Substitutions in a minibinder against a halobacterial NO VEIN C-terminal domain protein

The target is Protein NO VEIN C-terminal domain-containing protein, from Halobacteria.

Target sequence: MSQKHLDREKSLGLTPAEVPLKALPTVKLSREDIRRALDLAEKRNDSAIDEGVVFGDQTALSSHQTGLLGELAVARLYGLNVDENAYKQGDDGIDLSLHGTSIDVKSTATRQMSRPDLLVRANKPLKSELYIRTHVFDCTASRARIRIIGCASKEKVKDQMPEPYPEDTLNRVVRADEMDFLPLISPADC

Starting binder sequence: MSDIQKDALELLKNYPGMTNAEVLVELIKRAMRRRGEDPEGDVDGELLLEIRRALIEVKEMMA

Co-folded model of the target and the binder:
């Protein structure tokens, strides 16, 4: 990555933790987007399909559904195509790339915090160059709203010592106040 | 210059005591008002990226 690119990204001296929650990027997904995520979640993991999700004002989402909503939100934000035919069974998610940079989206629908920390499993290789933390903070039958909390480079994630968080599973944790803003997209920089 | 860039230049020139975070928030509110949206509501992600880009570009022009 060029030094000009790095210097420009840091020129404001701001992090996501330094702005009000409402000034973090928000993506709104429609009823059709939600249905698409539910359908893909069912196809991704047959062993988890028998748990129905009842949508309403207080909708409960499975981890797979939450993950797909976050991935669709990031894809929508950057105008990325989602190849549903390449979707694999399991937790691997949808492969996303931003101008040759591989992206892994880590999503949560927790109601216990407004700026969830980024968690990346410590027992697996880091396959992506950029890790994006999303929060599905509002989901009904007709809409979902996803907040993009921030991101961390592979290098920043790798620098975190594995810890048991939130439970006994080892994760590399990037705290909400240690994350970066999403990268800007510029045709001139590509 | 875009409307966002004009606002950024005005704020940076006329209010040197504002932090970059305060400038960003004010730019968001102004942009949302121009779009007929609630300036206190959640900011659309694409608009936020546009605003951040515009602020960086103006600061580069002033440097």
């Amino acid at each position: 990555m060029s030094q000009k690119h790095l210097d420009r990204e840091k020129s404001l001296g701001l992090t996501p933790a330094e702005v009000p929650l409402k000034a973090l990027p928000t993506v709104k997904l429609s009823r059709e987007d939600i249905r698409r995520a539910l359908d893909l979640a069912e196809k991704r993991n047959d062993s988890a399909i028998d748990e129905g999700v009842v949508f309403g004002d207080q909708t409960a989402l499975s981890s797979h559904q939450t993950g797909l909503l976050g991935e669709l939100a990031v894809a929508r934000l950057y105008g990325l195509n989602v190849d549903e035919n390449a979707y694999k069974q399991g937790d691997d998610g949808i492969d996303l790339s931003l101008h040759g940079t591989s992206i892994d989206v880590k999503s949560t629908a927790t109601r216990q915090m407004s700026r969830p920390d980024l968690l990346v499993r410590a027992n697996k290789p880091l396959k992506s160059e950029l890790y994006i933390r999303t929060h599905v903070f509002d989901c009904t039958a007709s809409r979902a709203r996803i907040r993009i909390i921030g991101c961390a480079s592979k290098e920043k994630v790798k620098d975190q010592m594995p810890e048991p968080y939130p439970e006994d599973t080892l994760n590399r944790v990037v705290r909400a106040d240690e994350m970066d803003f999403l990268p800007l997209i510029s045709p001139a920089d590509c | 210059m875009s409307d966002i860039q004009k606002d950024a230049l005005e704020l940076l020139k006329n209010y040197p005591g504002m932090t970059n975070a305060e400038v960003l928030v004010e730019l968001i509110k102004r942009a949302m008002r121009r779009r007929g949206e609630d300036p206190e509501g959640d900011v659309d992600g694409e608009l936020l990226l546009e605003i951040r880009r515009a602020l960086i570009e103006v600061k580069e022009m002033m440097a």

All structures and effects on binding here are computed estimates, and none has been tested experimentally.

The first mutant is L48V, in helix 3 of the binder, where Leu48 rests against target Ala23, Leu24 and Pro25. The calculation favors it, and it becomes the baseline, the design on which further substitutions are made. Val48 retains only the Pro25 contact, but binder Ala21 now meets target Glu18 and binder Leu24 meets target Leu14. The gain may come from a shift in how the whole binder sits.

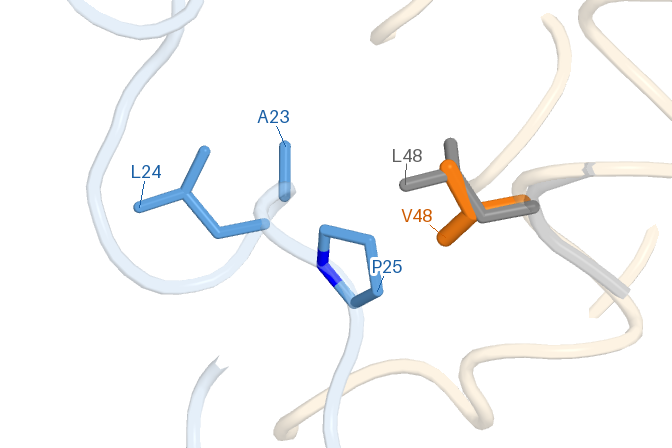
L48V beside target Ala23, Leu24 and Pro25, with the old side chain gray, the new one orange and target residues blue. In every panel, a dashed line is a polar contact in that particular model; only those that persist from model to model count as bonds in the text.

E40D and D42H change the binder loop, where Glu40 forms a salt bridge with target Lys22, and Asp42 lies against target Thr26 while pairing with Arg145 and Arg147. This mutant is predicted to destabilize the complex and is dropped. Asp40 keeps its salt bridge. His42 touches Thr26 and Phe137 and hydrogen bonds to Arg147, but losing the negative charge beside the arginines probably outweighs that.

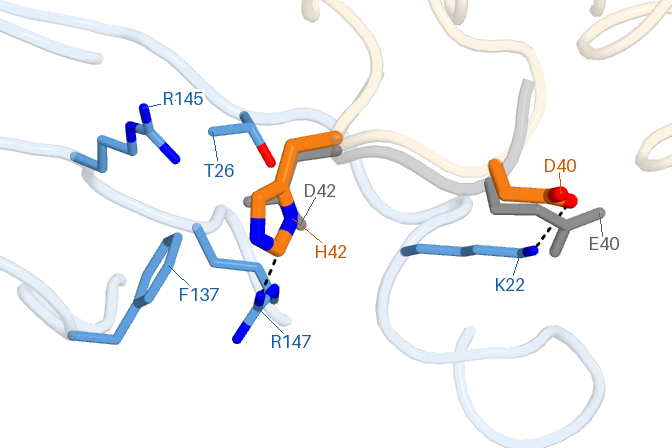
D42H and E40D with target Lys22, Thr26, Phe137, Arg145 and Arg147.

Next, E40D comes with K59T, altering the partner of target Lys22 and a helix 3 lysine that leans on target Leu12. The calculation is essentially indifferent, so the baseline stays. Asp40 again pairs with Lys22 and Thr59 still reaches Leu12, although binder Leu55 and Ile56 lose contact with that leucine. The shorter side chains seem tolerable together.

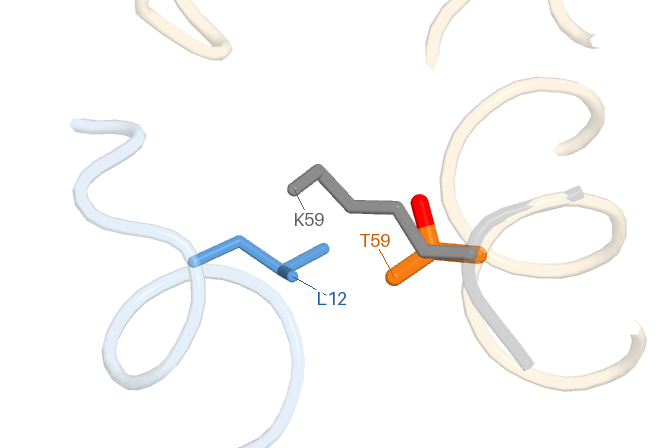
K59T next to target Leu12.

D42E alone lengthens the acid that sits on target Thr26 and bridges Arg145 and Arg147. It is disfavored by the calculation. Glu42 holds on to Thr26 and Arg145 but gives up Arg147. Since the charge is unchanged, the extra methylene probably makes the carboxylate harder to position at this site.

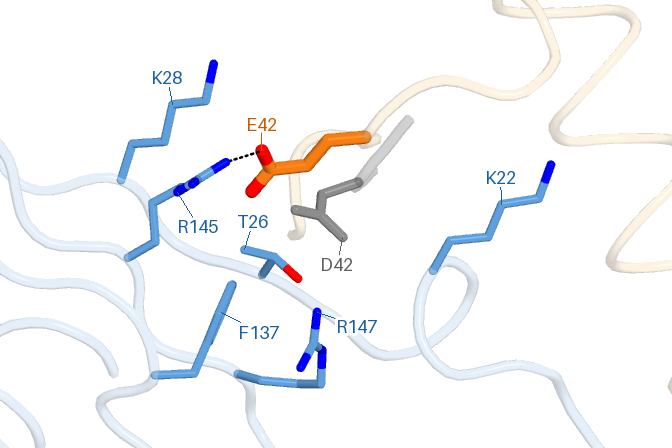
D42E among target residues including Thr26, Arg145 and Arg147.

L49M and L55A both fall in helix 3, where Leu49 nestles against target Leu77 and Leu184, and Leu55 against target Leu12. The predicted result is a less stable complex. Met49 and Ala55 keep those partners, but binder Ala21 parts from target Glu18 and binder Ile56 from target Arg8. Alanine offers less hydrophobic surface and methionine is more flexible than leucine, so either could loosen the fit.

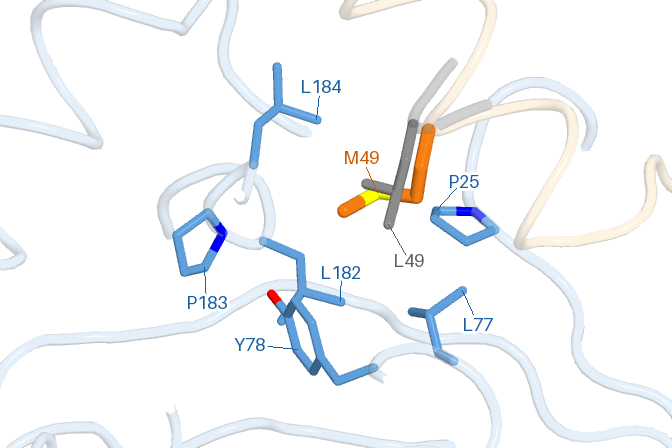
L49M with nearby target residues, including Leu77, Tyr78 and Leu184.

Another mutant combines D42E with D44E. Asp42 contacts target Thr26, Arg145 and Arg147, whereas Asp44 only grazes Thr26. The calculation disfavors the pair. Here Glu42 bridges Arg145 and Arg147 but trades Thr26 for Phe137, while Glu44 stays peripheral. In neither mutant does glutamate reproduce everything Asp42 does, which may explain the cost, though D44E could contribute.

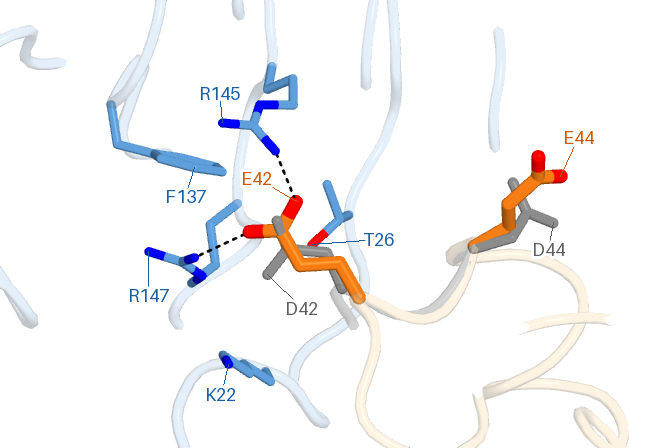
D42E and D44E near target Thr26, Phe137, Arg145 and Arg147.

N20D and L49V affect separate helices. Asn20, in helix 2, hydrogen bonds to the backbone of target Leu12 and touches Leu14, while Leu49 contacts target Leu77 and Leu184. This mutant is predicted to destabilize the complex severely. Asp20 stays against Leu14 without the hydrogen bond, and Val49 hardly reaches its leucines. Aspartate lacks the amide donor and valine is shorter, so both are plausible causes.

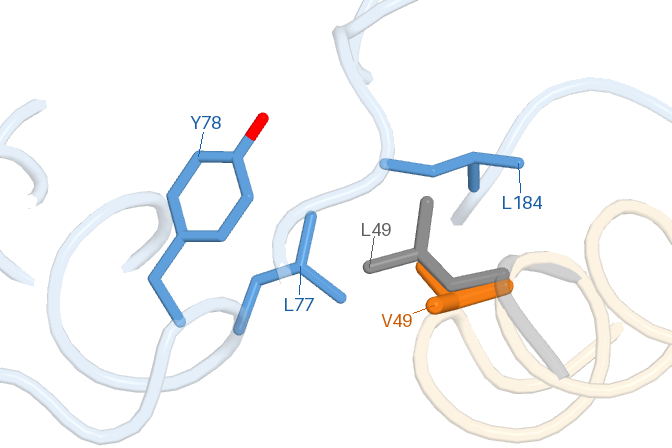
L49V facing target Leu77, Tyr78 and Leu184.

D44Y with R52W replaces the loop aspartate near target Thr26 and a helix 3 arginine that lies along target Phe181 and Leu184 and hydrogen bonds to the Leu182 backbone. The calculation strongly disfavors it. Trp52 keeps the nonpolar contacts and adds target Leu14 but loses the hydrogen bond, and Tyr44 makes little contact. Binder Leu49 gains target Tyr78, while binder Ala21 and Leu24 lose target Glu18 and Leu14. The missing hydrogen bond may matter, but its effect cannot be separated from the loop change.

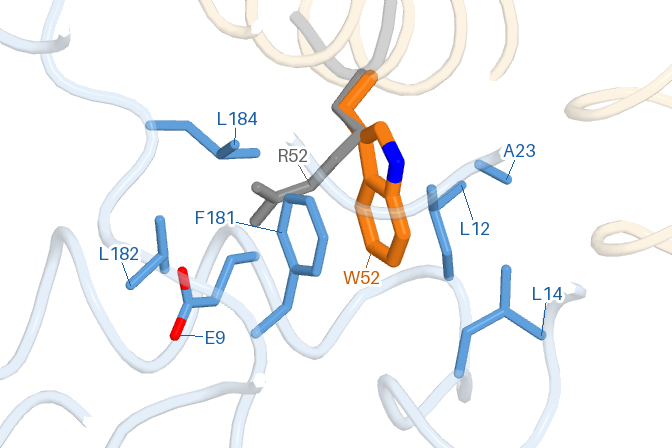
R52W among target residues including Leu14, Phe181, Leu182 and Leu184.

M32R and E46I change Met32 in helix 2, which has no persistent target contact, and Glu46 in helix 3, which skims target Arg76 and Leu77. Together they are predicted to stabilize the complex, and both join L48V in the baseline. Arg32 has no lasting partner either, and Ile46 only brushes Leu77. The contacts do not explain the gain or show which substitution supplies it.

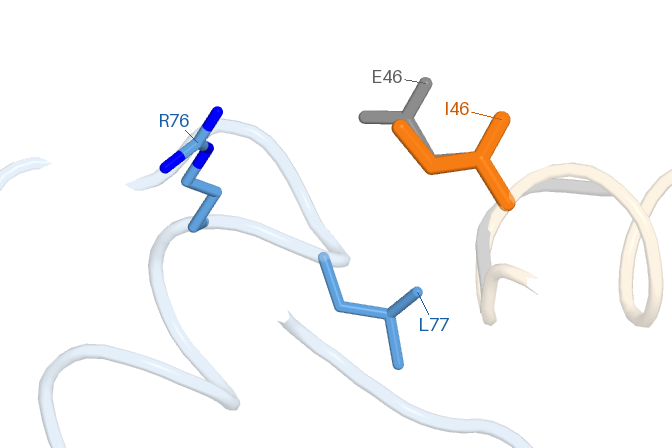
E46I near target Arg76 and Leu77.

V43E and V48K come next. In the loop, Val43 makes backbone hydrogen bonds to the backbone of target Lys22 and Thr26 and rests on Ala23, while Val48 contacts target Pro25. The mutant is heavily disfavored by the calculation. No reliable bound arrangement emerges, so there are no new contacts to interpret. Placing charges where the valines meet nonpolar target residues may carry a high desolvation cost.

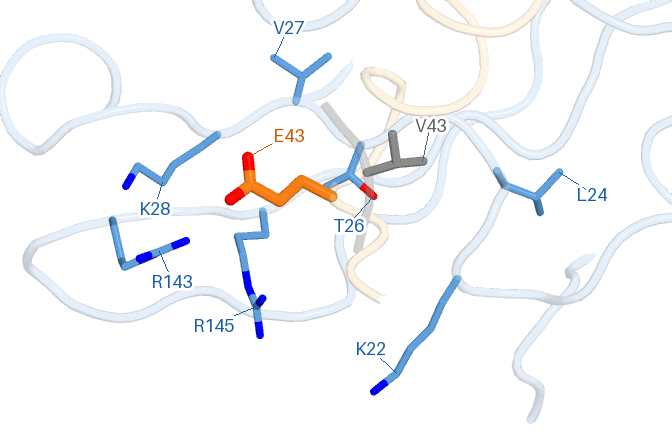
V43E laid onto the earlier design's pose, with target residues including Lys22, Thr26 and Arg145.

D44T and K59W replace the aspartate at the edge of target Thr26 and the lysine on target Leu12. The calculation predicts a much less stable complex. Thr44 remains marginal and Trp59 contacts Leu12, but binder Leu55 and Ile56 come away from it, while binder Arg52 gains a salt bridge to target Glu9. The same Leu12 contacts disappear in the neutral mutant containing K59T, so suspicion falls on the loss of Asp44 or on tryptophan's bulk.

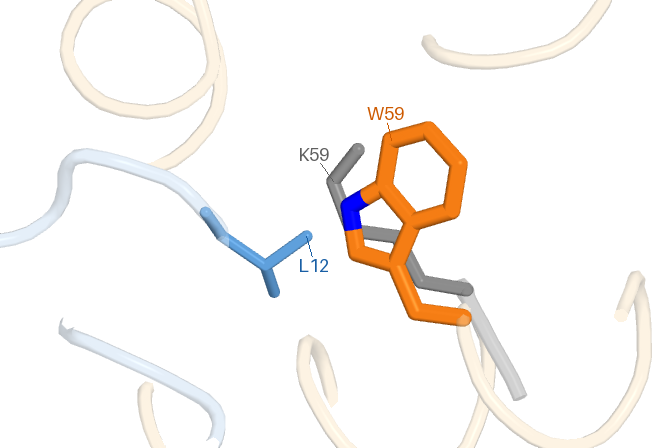
K59W beside target Leu12.

In R32L with G41E, the outgoing arginine has no regular target partner and the loop glycine only just reaches target Lys22. The calculation disfavors this mutant. Leu32 is likewise unengaged, Glu41 merely brushes Lys22 and Arg145, and binder Arg53 picks up target Leu184. The contacts offer no clear cause, though the loop may need glycine's backbone freedom or position 32 may prefer a polar residue.

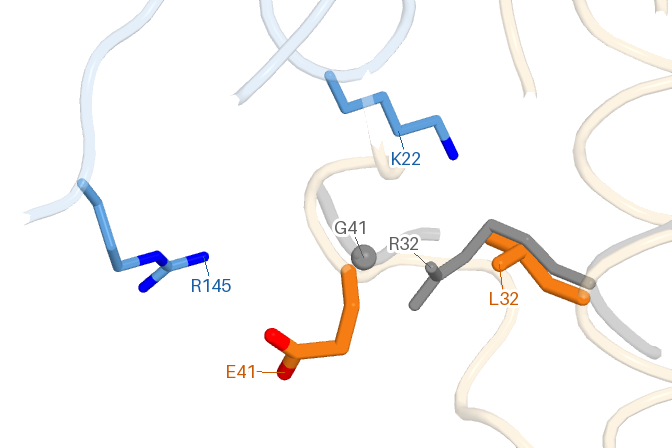
G41E and R32L with target Lys22 and Arg145.

I28L and L55F exchange hydrophobic residues: Ile28 in helix 2 sits on target Ala23, and Leu55 on target Leu12. The combination is predicted to destabilize the complex, and neither is kept. Both new side chains retain their partners, but binder Val43 loses its contact with Ala23. Perhaps the different branching at position 28 disturbs the packing around that alanine, although this mutant does not isolate it.

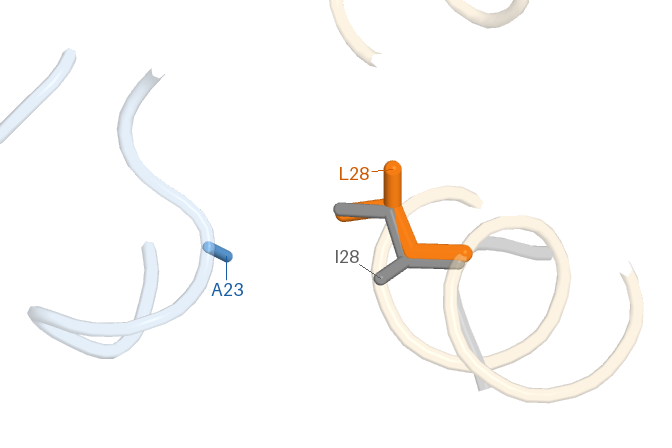
I28L against target Ala23.

D44H changes only the loop aspartate that lightly touches target Thr26. A large destabilization is predicted. His44 is just as peripheral, yet binder Ala21 and Leu24 separate from target Glu18 and Leu14, as in the mutant containing D44Y. Asp44 directly precedes helix 3, where aspartate often caps a helix, so it may help hold the loop and helix in place. That inference fits all the disfavored mutants carrying glutamate, tyrosine, threonine or histidine here.

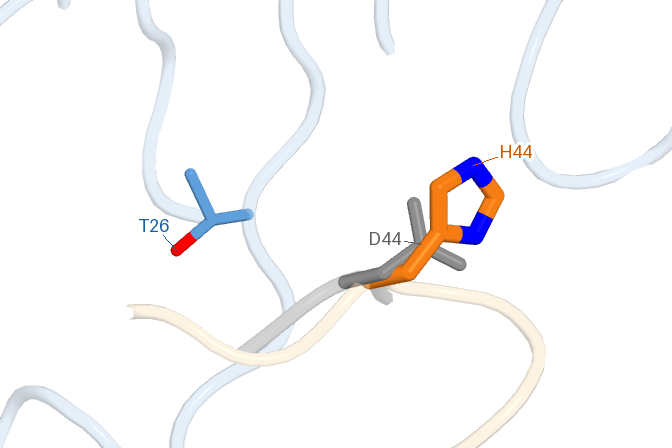
D44H next to target Thr26.

D42Q and I56W alter the acid that engages target Thr26, Arg145 and Arg147, and a helix 3 isoleucine lying against target Arg8 and Leu12. The calculation favors the baseline over this mutant. Gln42 touches target Lys22 and hydrogen bonds to Thr26 and Arg147, but cannot form salt bridges. Trp56 keeps the old partners, binder Arg53 gains a hydrogen bond to the target Ile185 backbone, and binder Glu60 loses its salt bridge to Arg8. Lost charge pairing is a likely explanation.

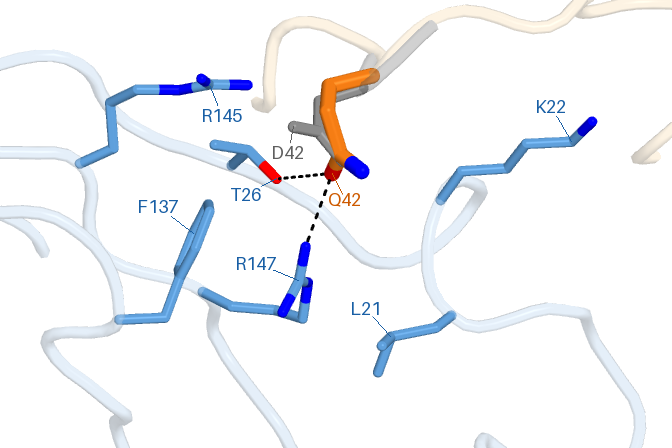
D42Q with target residues including Lys22, Thr26, Arg145 and Arg147.

V48H is paired with L55F, replacing the valine on target Pro25 and the leucine on target Leu12. This mutant is favored by the calculation, and both substitutions enter the baseline. His48 keeps Pro25, reaches target Phe181 and hydrogen bonds to the Ala23 backbone. Phe55 stays on Leu12, and binder Arg53 gains target Leu184. Histidine's ability to pack and hydrogen bond at once plausibly suits this spot better than leucine or valine, but neither substitution is tested alone.

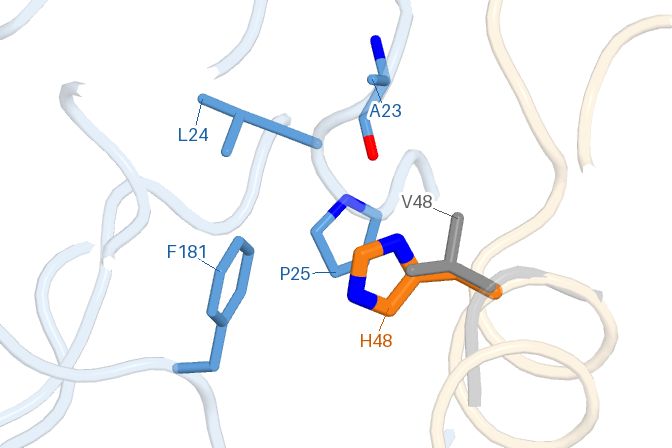
V48H with target Ala23, Leu24, Pro25 and Phe181.

R52K and R53K change neighboring helix 3 arginines. Arg52 contacts target Phe181, Leu184 and the Leu182 backbone, while Arg53 touches Leu184 and sits near the similarly charged target Arg8. Predicted stability is about the same, so the arginines stay. Lys52 reproduces the packing and the hydrogen bond, suggesting that a long side chain with a donor tip is enough. Lys53 only skims target Leu184 and Pro187, and reduced repulsion may offset its reduced contact.

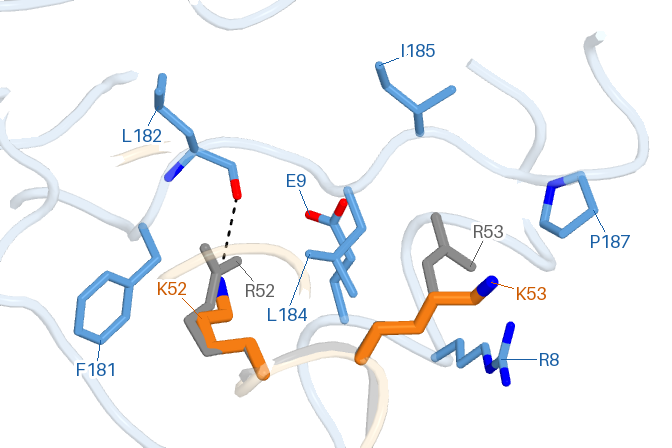
R52K and R53K with target residues including Arg8, Phe181, Leu182 and Leu184.

N20Y and V43D replace the asparagine bonded to the target Leu12 backbone and the valine that rests on target Ala23 and pairs its backbone with Lys22 and Thr26. The calculation strongly disfavors the mutant. Tyr20 lies against Leu12 and Leu14 without the hydrogen bond, and Asp43 loses the backbone pairing, leaving only glancing contacts. Binder Leu24 and Arg53 also lose target Leu14 and Leu184. Either substitution could be responsible, though both mutants with an acid at position 43 fare very poorly.

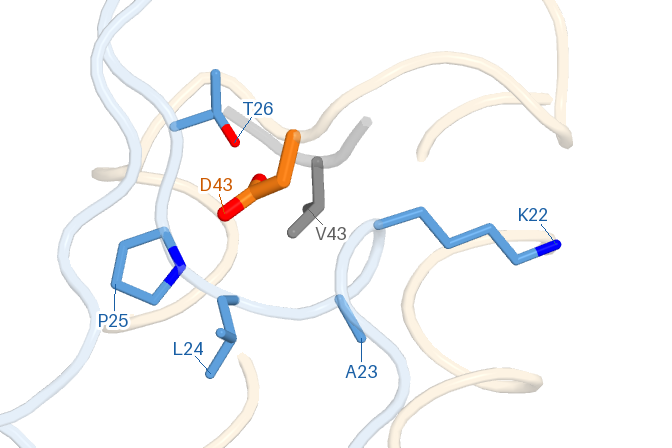
V43D alongside target Lys22 through Thr26.

The best design overall carries M32R, E46I, L48H (by way of valine) and L55F. The calculation strongly favors it over the starting binder and models its interface with confidence.

Final binder sequence: MSDIQKDALELLKNYPGMTNAEVLVELIKRARRRRGEDPEGDVDGILHLEIRRAFIEVKEMMA

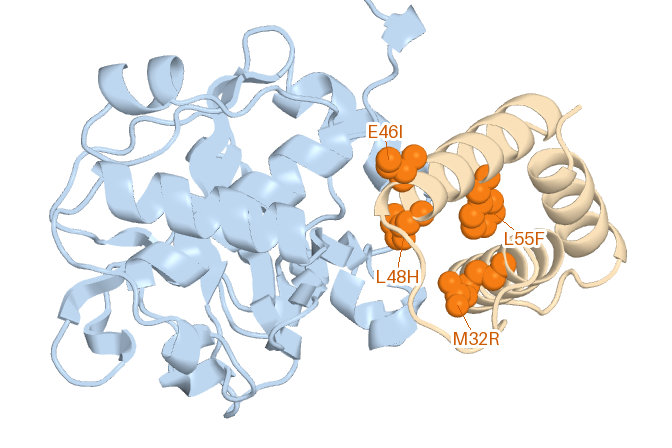
The final complex, with the target pale blue, the binder pale orange and side chains that differ from the start as orange spheres.

Against this target, the predictions favor a binder loop that pairs its backbone with target Lys22 and Thr26 through Val43 and Gly45. Around it, they prefer an acid at 40 for target Lys22, aspartate specifically at 42 for target Arg145 and Arg147, and Asp44 despite its minimal contact.

On the binder helices, they favor Asn20 as a donor to the target Leu12 backbone, Leu49 against target Leu77 and Leu184, and arginine or lysine at 52 to lie along target Phe181 and reach the Leu182 backbone. Nonpolar residues at 24, 25, 28, 55 and 56 cover target Leu14, Pro20, Ala23 and Leu12. His48 with Phe55, and Arg32 with Ile46, are supported only as pairs.

The clearest things to avoid in these predictions are lengthening Asp42 and replacing Asp44. The double mutants also caution against a neutral residue at 42, an acid at 43, a shorter side chain at 49, and trading the hydrogen bonds at 20 or 52 for aromatic bulk.